The target was the ATP-dependent Clp protease adapter protein ClpS from Oscillatoriales.

Target sequence: MSVETLEKRSTVRKLAPRYRVLLHNDEFNSMEYVVQTLMQTIPSLTQPQAVSIMMEAHTNGIALVIICAQEHAEFYCETLKNHGLTSTIEPDE

Starting nanobody (VHH), numbered sequentially along the chain: QVQLQESGGGLVQAGGSLRLSCAASGSTSGIIKSGWYRQAPGKEREFVAAIYSDGSTGYADSVKGRFTISRDNAKNTVYLQMNSLKPEDTAVYYCAVGRLRGIITSYWGQGTQVTVSS

A model of the two together, with the target as the first chain:
């Protein structure tokens, strides 16, 4: 077993923690803009899913957008903030 | 209640610079987002830049690399440094803050005119 193979085994046995991407309600942006931005940022979201996320943020002040690997969560959060939305991430524990 | 006062707008030639200021007063605890939006005549208001309570920032693609948002917490003031201005940047610039008390409530300034001549 090579040193490279052993490192791969060790890496595979420990899964990277996942992160929740959150959307916070704010009153800066129209509902339509929020839905459009979610769909553009996260291509796997359908329009009904994006509407549901926007409505939950509006009603409850915060909504879960997606759970994903840290690098993706950081990218989604940064992209949402670059469109003027209020987003945070946190570990999924 | 939060009151916002913008300053620093004006007329500038293309390629020039301006620095906008937004001083917040009143009930300023709980501000989690401060930023700038702009509106040109006949157009919808658009996002420009924001700074968040954790120090992170966001910029519209059209201003990245040219505009810098910053904050002085001691003065409750947010700044927008605008460099390499283009005629397309001509608009009324509005300061806006989001204050969290259960939900986020937005507050807006009166706006300051920025005009960039070619």
């Amino acid at each position: 077993m090579s040193v490279e193979t052993l490192e791969k085994r060790s890496t595979v046995r420990k899964l990277a923690p996942r992160y929740r991407v959150l959307l916070h309600n704010d009153e800066f942006n129209s509902m339509e803009y929020v839905v459009q931005t979610l769909m553009q940022t996260i291509p796997s979201l359908t329009q009904p899913q994006a509407v549901s996320i926007m409505m939950e943020a509006h009603t409850n002040g915060i909504a879960l957008v997606i759970i994903c690997a840290q690098e993706h969560a950081e990218f989604y959060c940064e992209t949402l903030k670059n469109h003027g939305l209020t987003s945070t991430i946190e570990p999924d524990e | 209640q939060v009151q916002l006062q913008e300053s620093g707008g004006g007329l500038v030639q293309a390629g020039g610079s301006l620095r906008l200021s937004c001083a917040a007063s009143g009930s300023t605890s709980g501000i989690i987002k401060s930023g700038w939006y702009r509106q040109a005549p006949g157009k919808e208001r658009e996002f420009v830049a924001a700074i968040y309570s954790d120090g992170s920032t966001g910029y519209a693609d059209s201003v990245k690399g040219r505009f810098t948002i910053s904050r002085d917490n001691a003065k409750n003031t947010v700044y927008l440094q605008m460099n390499s201005l283009k005629p397309e940047d001509t608009a009324v610039y509005y300061c806006a803050v989001g204050r969290l008390r259960g939900i986020i409530t937005s507050y807006w300034g009166q706006g300051t005119q920025v005009t960039v001549s070619s």

All structures and binding effects described here were computed, and would need confirming by experiment.

## Candidate 1

Swapping Lys33 to Ile in CDR1 and Ile104 to Lys in CDR3 was predicted to impair binding severely relative to the parent, here the starting nanobody. Lys33 had formed a salt bridge with target Asp26, lain against target Phe28, and hydrogen-bonded to target Thr86 and the backbone of target Gly84. Ile104 had rested on target His24 and Asp26. The variant could not be placed reliably on ClpS. An isoleucine side chain cannot supply lysine's polar bonds, which suggests one cause, although either swap could have contributed.

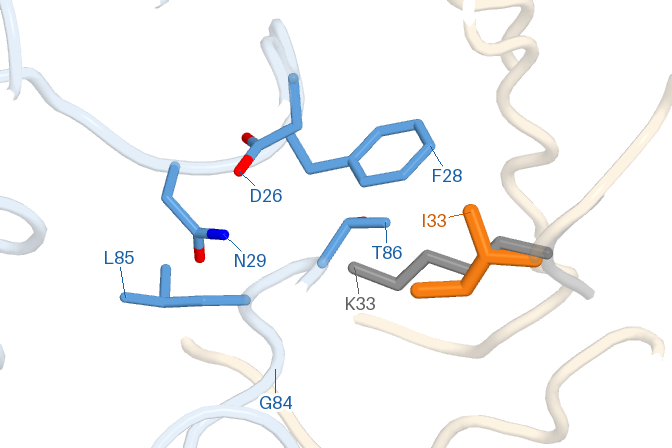
Lys33 to Ile near target Asp26, Phe28, Gly84 and Thr86, with the old side chain in gray, the new one in orange and target residues in blue. Only one of the repeated predictions is pictured each time, with dashes for its possible hydrogen bonds; a bond that most other predictions lack is treated as absent in the text.

## Candidate 2

With Ala96 to Asp in CDR3, the design ranked far worse. The alanine had sat against the ring of target Phe28, and no dependable binding geometry emerged once it was replaced. Burying a carboxylate beside an aromatic face, away from water, was probably costly.

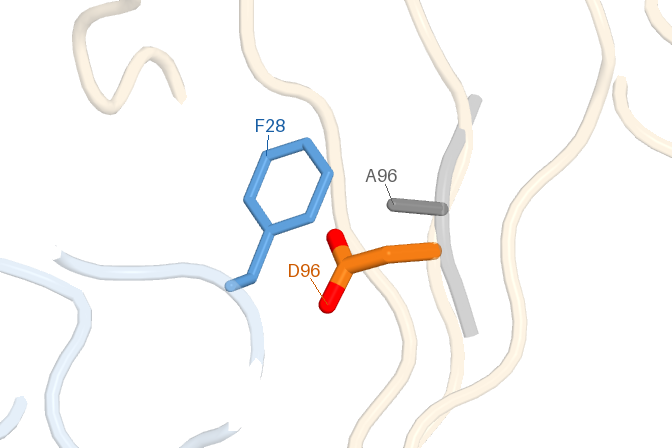
Ala96 to Asp beside target Phe28.

## Candidate 3

Two CDR2 swaps, Gly58 to Ile and Tyr59 to Leu, were together strongly disfavored by the calculation. Gly58 had only grazed target Lys81 and Asn82, while Tyr59 had hydrogen-bonded to Asn82 through its main chain. The variant's position was uncertain. Leucine retains the same main-chain groups, so crowding at position 58 was a plausible but unproven explanation.

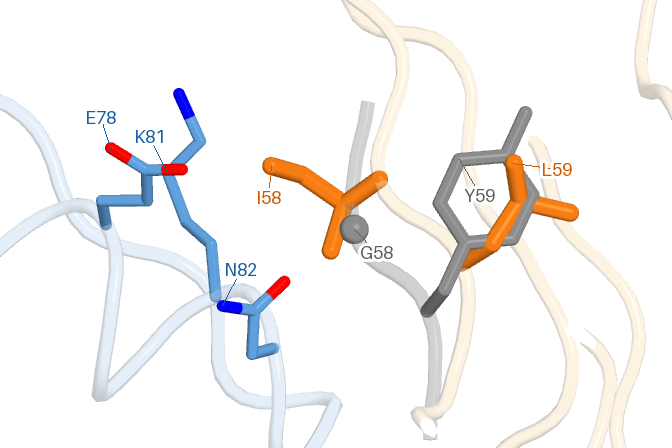
Gly58 to Ile and Tyr59 to Leu with target Glu78, Lys81 and Asn82.

## Candidate 4

Gly58 to Asp, combined with Ser106 to Phe in CDR3, ranked much worse than the parent. Ser106 had lain against target Phe28, and Gly58 at the edge of target Lys81 and Asn82. In principle, the new residues might have paired with the lysine and stacked on the ring, but no credible complex was obtained. Both added bulk where the parent had very little.

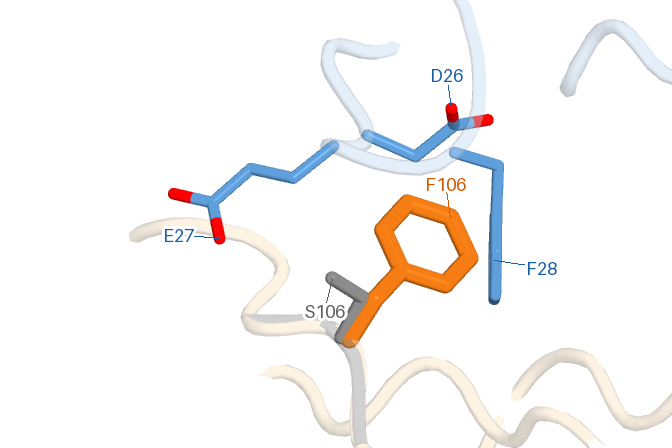
Ser106 to Phe near target Asp26, Glu27 and Phe28, with the variant overlaid on the parent's pose.

## Candidate 5

The single CDR2 swap Tyr52 to Asn was predicted to impair binding. The tyrosine had covered target Lys81 and Thr86 and hydrogen-bonded to the backbone of target Leu85. With asparagine, the binding mode was unresolved. A short amide presumably could not replace the broad surface that the ring offered to the lysine's hydrocarbon stem and the threonine.

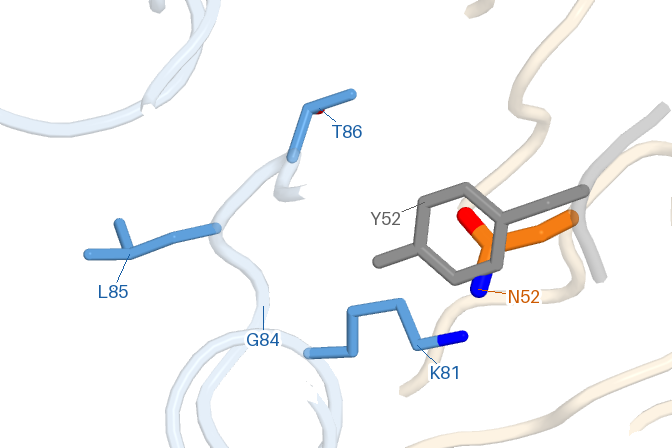
Tyr52 to Asn with target Lys81, Gly84, Leu85 and Thr86.

## Candidate 6

Pairing Ala96 to Gln with Ser106 to Val was heavily disfavored. Both original residues had bordered target Phe28, and the variant had no trustworthy placement. Glutamine is neutral, so limited room at position 96 could explain both this result and the earlier aspartate, though the valine's share was unknown.

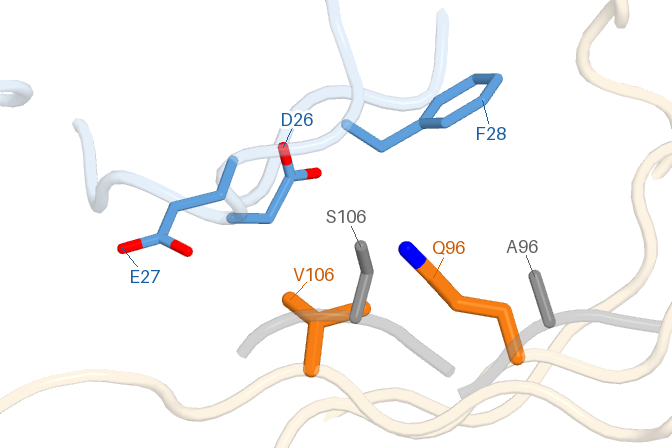
Ser106 to Val and Ala96 to Gln near target Asp26, Glu27 and Phe28.

## Candidate 7

The CDR3 swaps Gly98 to Ser and Ser106 to Lys left the design ranking far below the parent. Gly98 had brushed target Phe28, with Ser106 in closer contact. Although target Glu27 offered lysine a possible charge partner, the calculation settled on no clear arrangement. Enlarging these small residues may have crowded the target's ring.

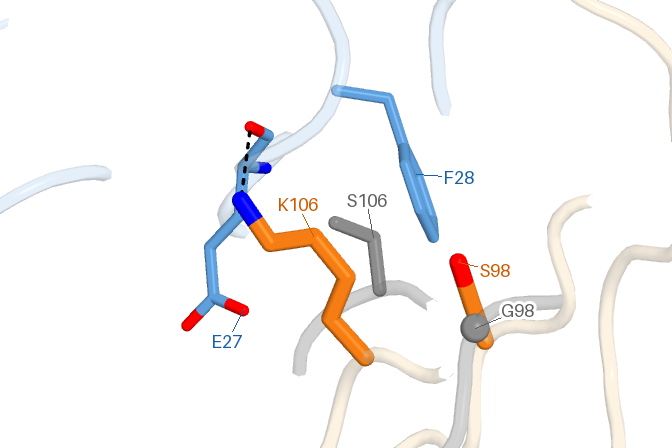
Ser106 to Lys and Gly98 to Ser beside target Glu27 and Phe28.

## Candidate 8

Tyr52 to Leu and Ser56 to Gln, both in CDR2, were predicted to impair binding greatly. The tyrosine had contacted target Lys81, Leu85 and Thr86, and the serine had hydrogen-bonded to Lys81. New contacts could not be assigned reliably. Leucine, like asparagine, lacks a flat ring, while the longer glutamine may have disturbed the bond to the lysine.

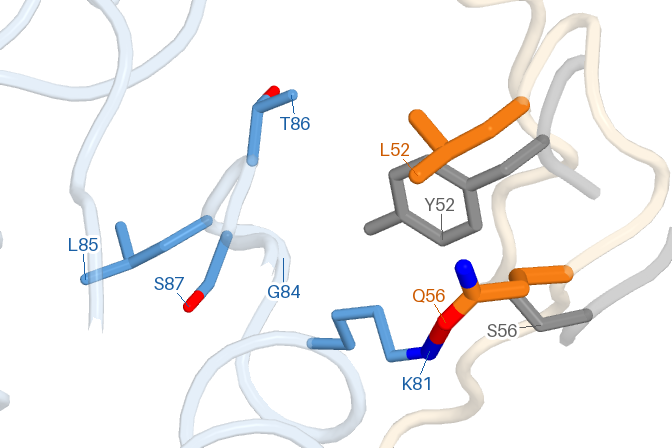
Tyr52 to Leu and Ser56 to Gln with target Lys81 and the Gly84 to Ser87 stretch.

## Candidate 9

Lys33 to Glu together with Ser106 to Gly ranked far worse. The modelled complex was too uncertain to interpret. Glutamate would be expected to repel target Asp26 and could not donate lysine's hydrogen bond to the backbone of target Gly84. Glycine also removed the side chain that had met target Phe28, so the loss could not be assigned to charge reversal alone.

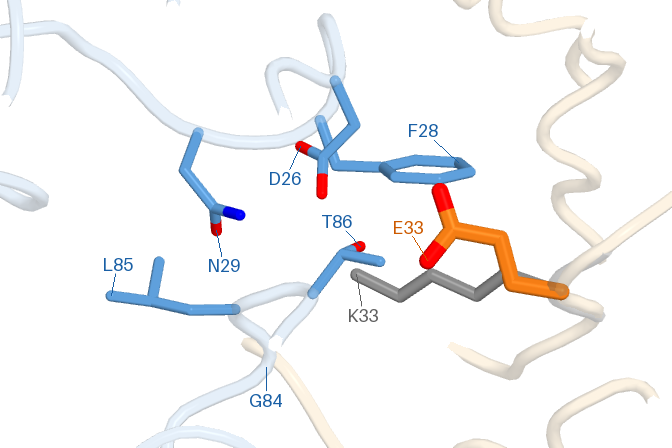
Lys33 to Glu near target Asp26, Phe28, Gly84 and Thr86, with the variant superimposed on the parent's pose.

## Candidate 10

Tyr52 to Phe with Tyr59 to Ser was predicted to improve binding greatly, and both swaps were carried into the new parent. Phe52 lacked the hydroxyl that had bonded to target Leu85, but rested against that residue and target Lys81. Ser59 made a hydrogen bond between its own main chain and that of target Asn82. Elsewhere, binder Ile32 and Ile104 reached target Thr86, and Ser56 bonded to target Glu78. Binder Lys33 lost its bond to Thr86, and Phe47 its contact with Asn82.

Set beside asparagine and leucine, phenylalanine suggested that the ring at position 52 mattered more than the hydroxyl. Neither swap was tested alone, so the credit remained shared.

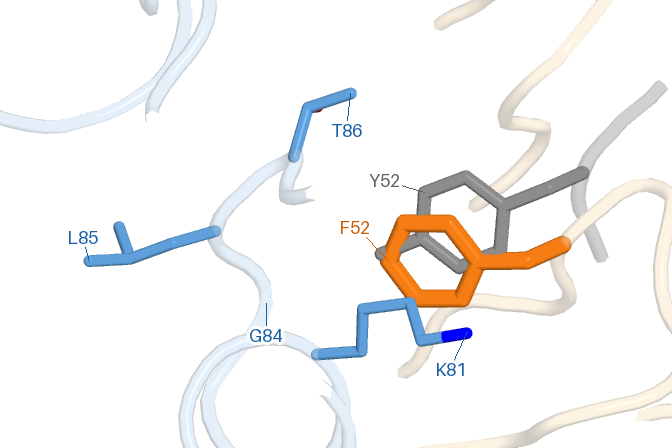
Tyr52 to Phe with target Lys81, Gly84, Leu85 and Thr86.

## Candidate 11

The calculation disfavored Ser106 to Asp. In the new parent, the serine had lain against target Glu27 and Phe28. Aspartate kept the Phe28 contact and hydrogen-bonded to the Glu27 backbone, while binder Ile32 lost touch with target Thr86. The cost of adding negative charge near target Asp26 and Glu27 may have outweighed the new bond.

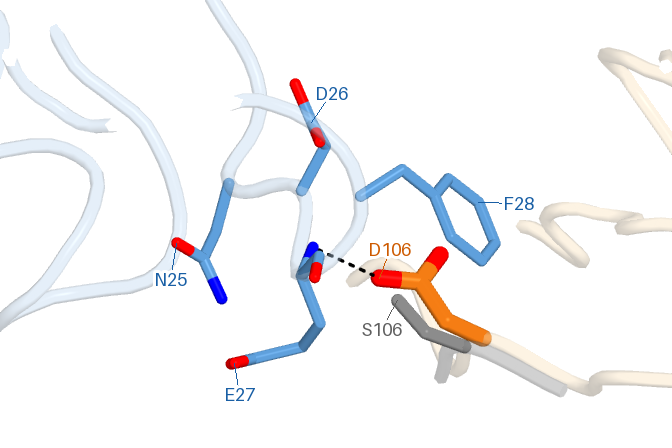
Ser106 to Asp beside target Asn25, Asp26, Glu27 and Phe28.

## Candidate 12

Changing Leu100 to Trp in CDR3 ranked much worse. Leucine had nestled against target His24, whereas tryptophan only skimmed target Gly61. Binder Phe47 and Ser59 gained interactions with target Asn82, but Ile32 lost contact with target Thr86, Phe52 with target Leu85, and Asp54 its salt bridge to target Lys81. The indole seemingly did not fit leucine's place and shifted the wider interface.

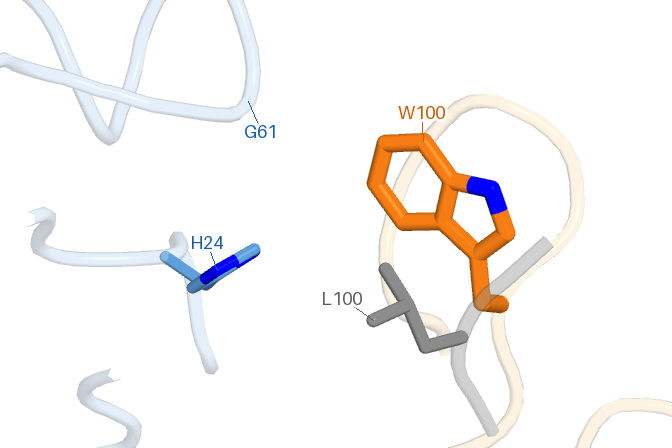
Leu100 to Trp with target His24 and Gly61.

## Candidate 13

On its own, Gly58 to Leu was predicted to impair binding severely. Glycine had made only slight contact with target Lys81 and Asn82, yet its replacement left no well-defined complex. This isolated a position previously changed only in pairs. The results with isoleucine, aspartate and leucine were all consistent with too little space against the target helix.

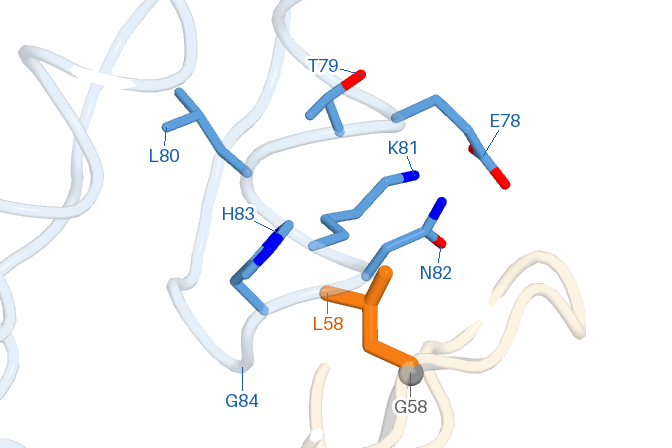
Gly58 to Leu beside target Glu78 through Gly84, with the variant overlaid on the parent's pose.

## Candidate 14

Ile104 to Thr and Tyr107 to Glu, both in CDR3, ranked worse than the parent. Isoleucine had touched target His24 and Thr86, but threonine held no consistent contact. Position 107 stayed marginal to target Phe28. Binder Lys33 regained its bond to Thr86, Arg45 met Phe28, and the Arg101 backbone bonded to His24, while Ser56 lost its bond to target Glu78. Reduced hydrophobic surface at position 104 was a likely cause, though the glutamate may have contributed.

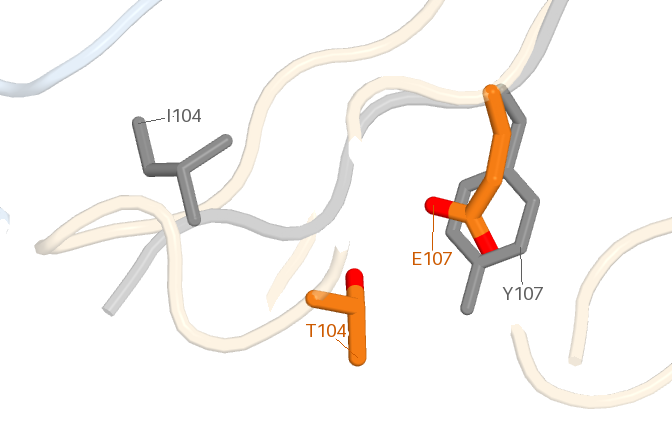
Ile104 to Thr and Tyr107 to Glu, with the parent laid onto the new pose and no target residue near enough to draw.

## Candidate 15

The CDR3 swap Thr105 to Glu was strongly favored by the calculation and joined the parent. Neither side chain engaged the target persistently, so direct contacts did not explain the gain. However, binder Ile103 now touched target Gly61, the Ile104 backbone bonded to target Asn25, and Phe52 reached target Gly84. The glutamate may have acted indirectly by changing how the loop sat.

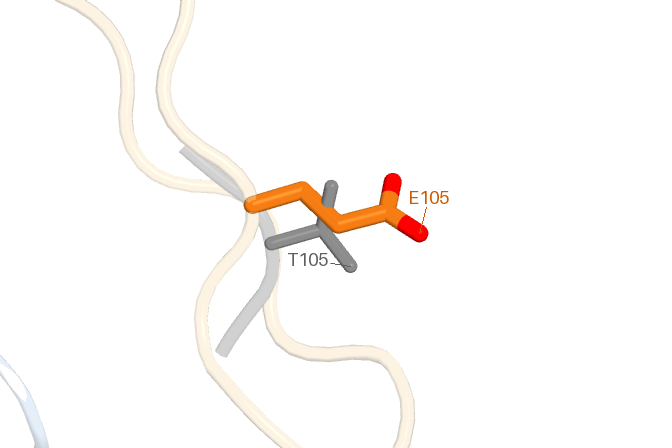
Thr105 to Glu, with no target residue close enough to be shown.

## Candidate 16

With Lys33 to Arg and Ile103 to Phe, the design ranked better, and both swaps were retained. Arginine preserved lysine's contact with target Phe28 and its bond to the target Gly84 backbone, and also touched and hydrogen-bonded to target Thr86. Where Ile103 had met only target Gly61, phenylalanine spread over target Asn25, Thr59, Asn60 and Gly61. Binder Phe47 and Ser59 gained interactions with target Asn82, and Ile104 with Phe28. Binder Ile32 lost Thr86, and Phe52 lost Gly84 and target Leu85. The branched guanidinium and the broader ring could each have helped, but their effects were not separated.

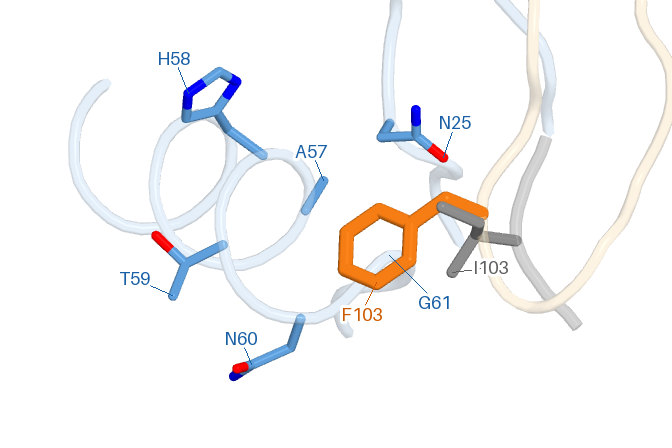
Ile103 to Phe with target Asn25 and Ala57 through Gly61.

## Final design and target preferences

Candidate 16 was the best overall, ranking far better than the start and having a confidently predicted interface. It carried Lys33 to Arg, Tyr52 to Phe, Tyr59 to Ser, Ile103 to Phe and Thr105 to Glu.

Final sequence: QVQLQESGGGLVQAGGSLRLSCAASGSTSGIIRSGWYRQAPGKEREFVAAIFSDGSTGSADSVKGRFTISRDNAKNTVYLQMNSLKPEDTAVYYCAVGRLRGFIESYWGQGTQVTVSS

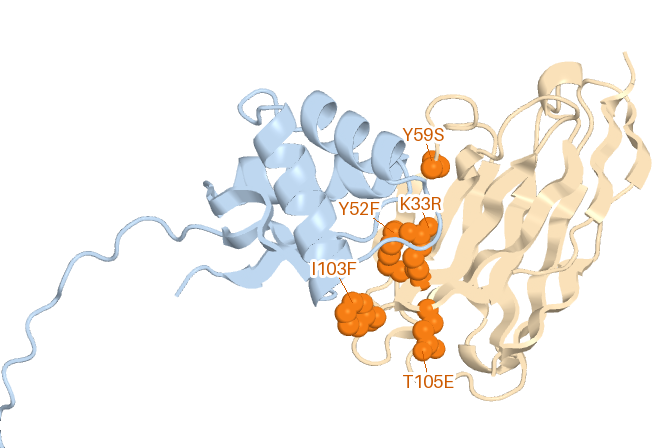
The final complex, with the target in pale blue, the binder in pale orange and side chains that differ from the start as orange spheres.

The predictions favored a close enclosure of target Phe28, provided by binder Arg33, Tyr37, Ala96, Ile104, Ser106 and Trp108. Within it, they preferred a small nonpolar residue at 96, serine at 106, and a long, positive hydrogen-bond donor at 33 that reached target Gly84 and Thr86.

Along target Lys81 to Thr86, the favored binder had aromatic rings at 47 and 52, Ser56 bonded to Lys81, glycine at 58, and the backbone of residue 59 bonded to Asn82. Its CDR3 placed aliphatic Leu100 and Ile104 against target His24 and a ring at 103 over target Asn25 and Thr59 to Gly61, with a non-contacting glutamate at 105.

Single swaps argued against bulk at 58, tryptophan at 100, a short polar residue at 52, and aspartate at 96 or 106. Paired swaps, less conclusively, argued against losing the positive charge at 33 or the hydrophobic side chain at 104.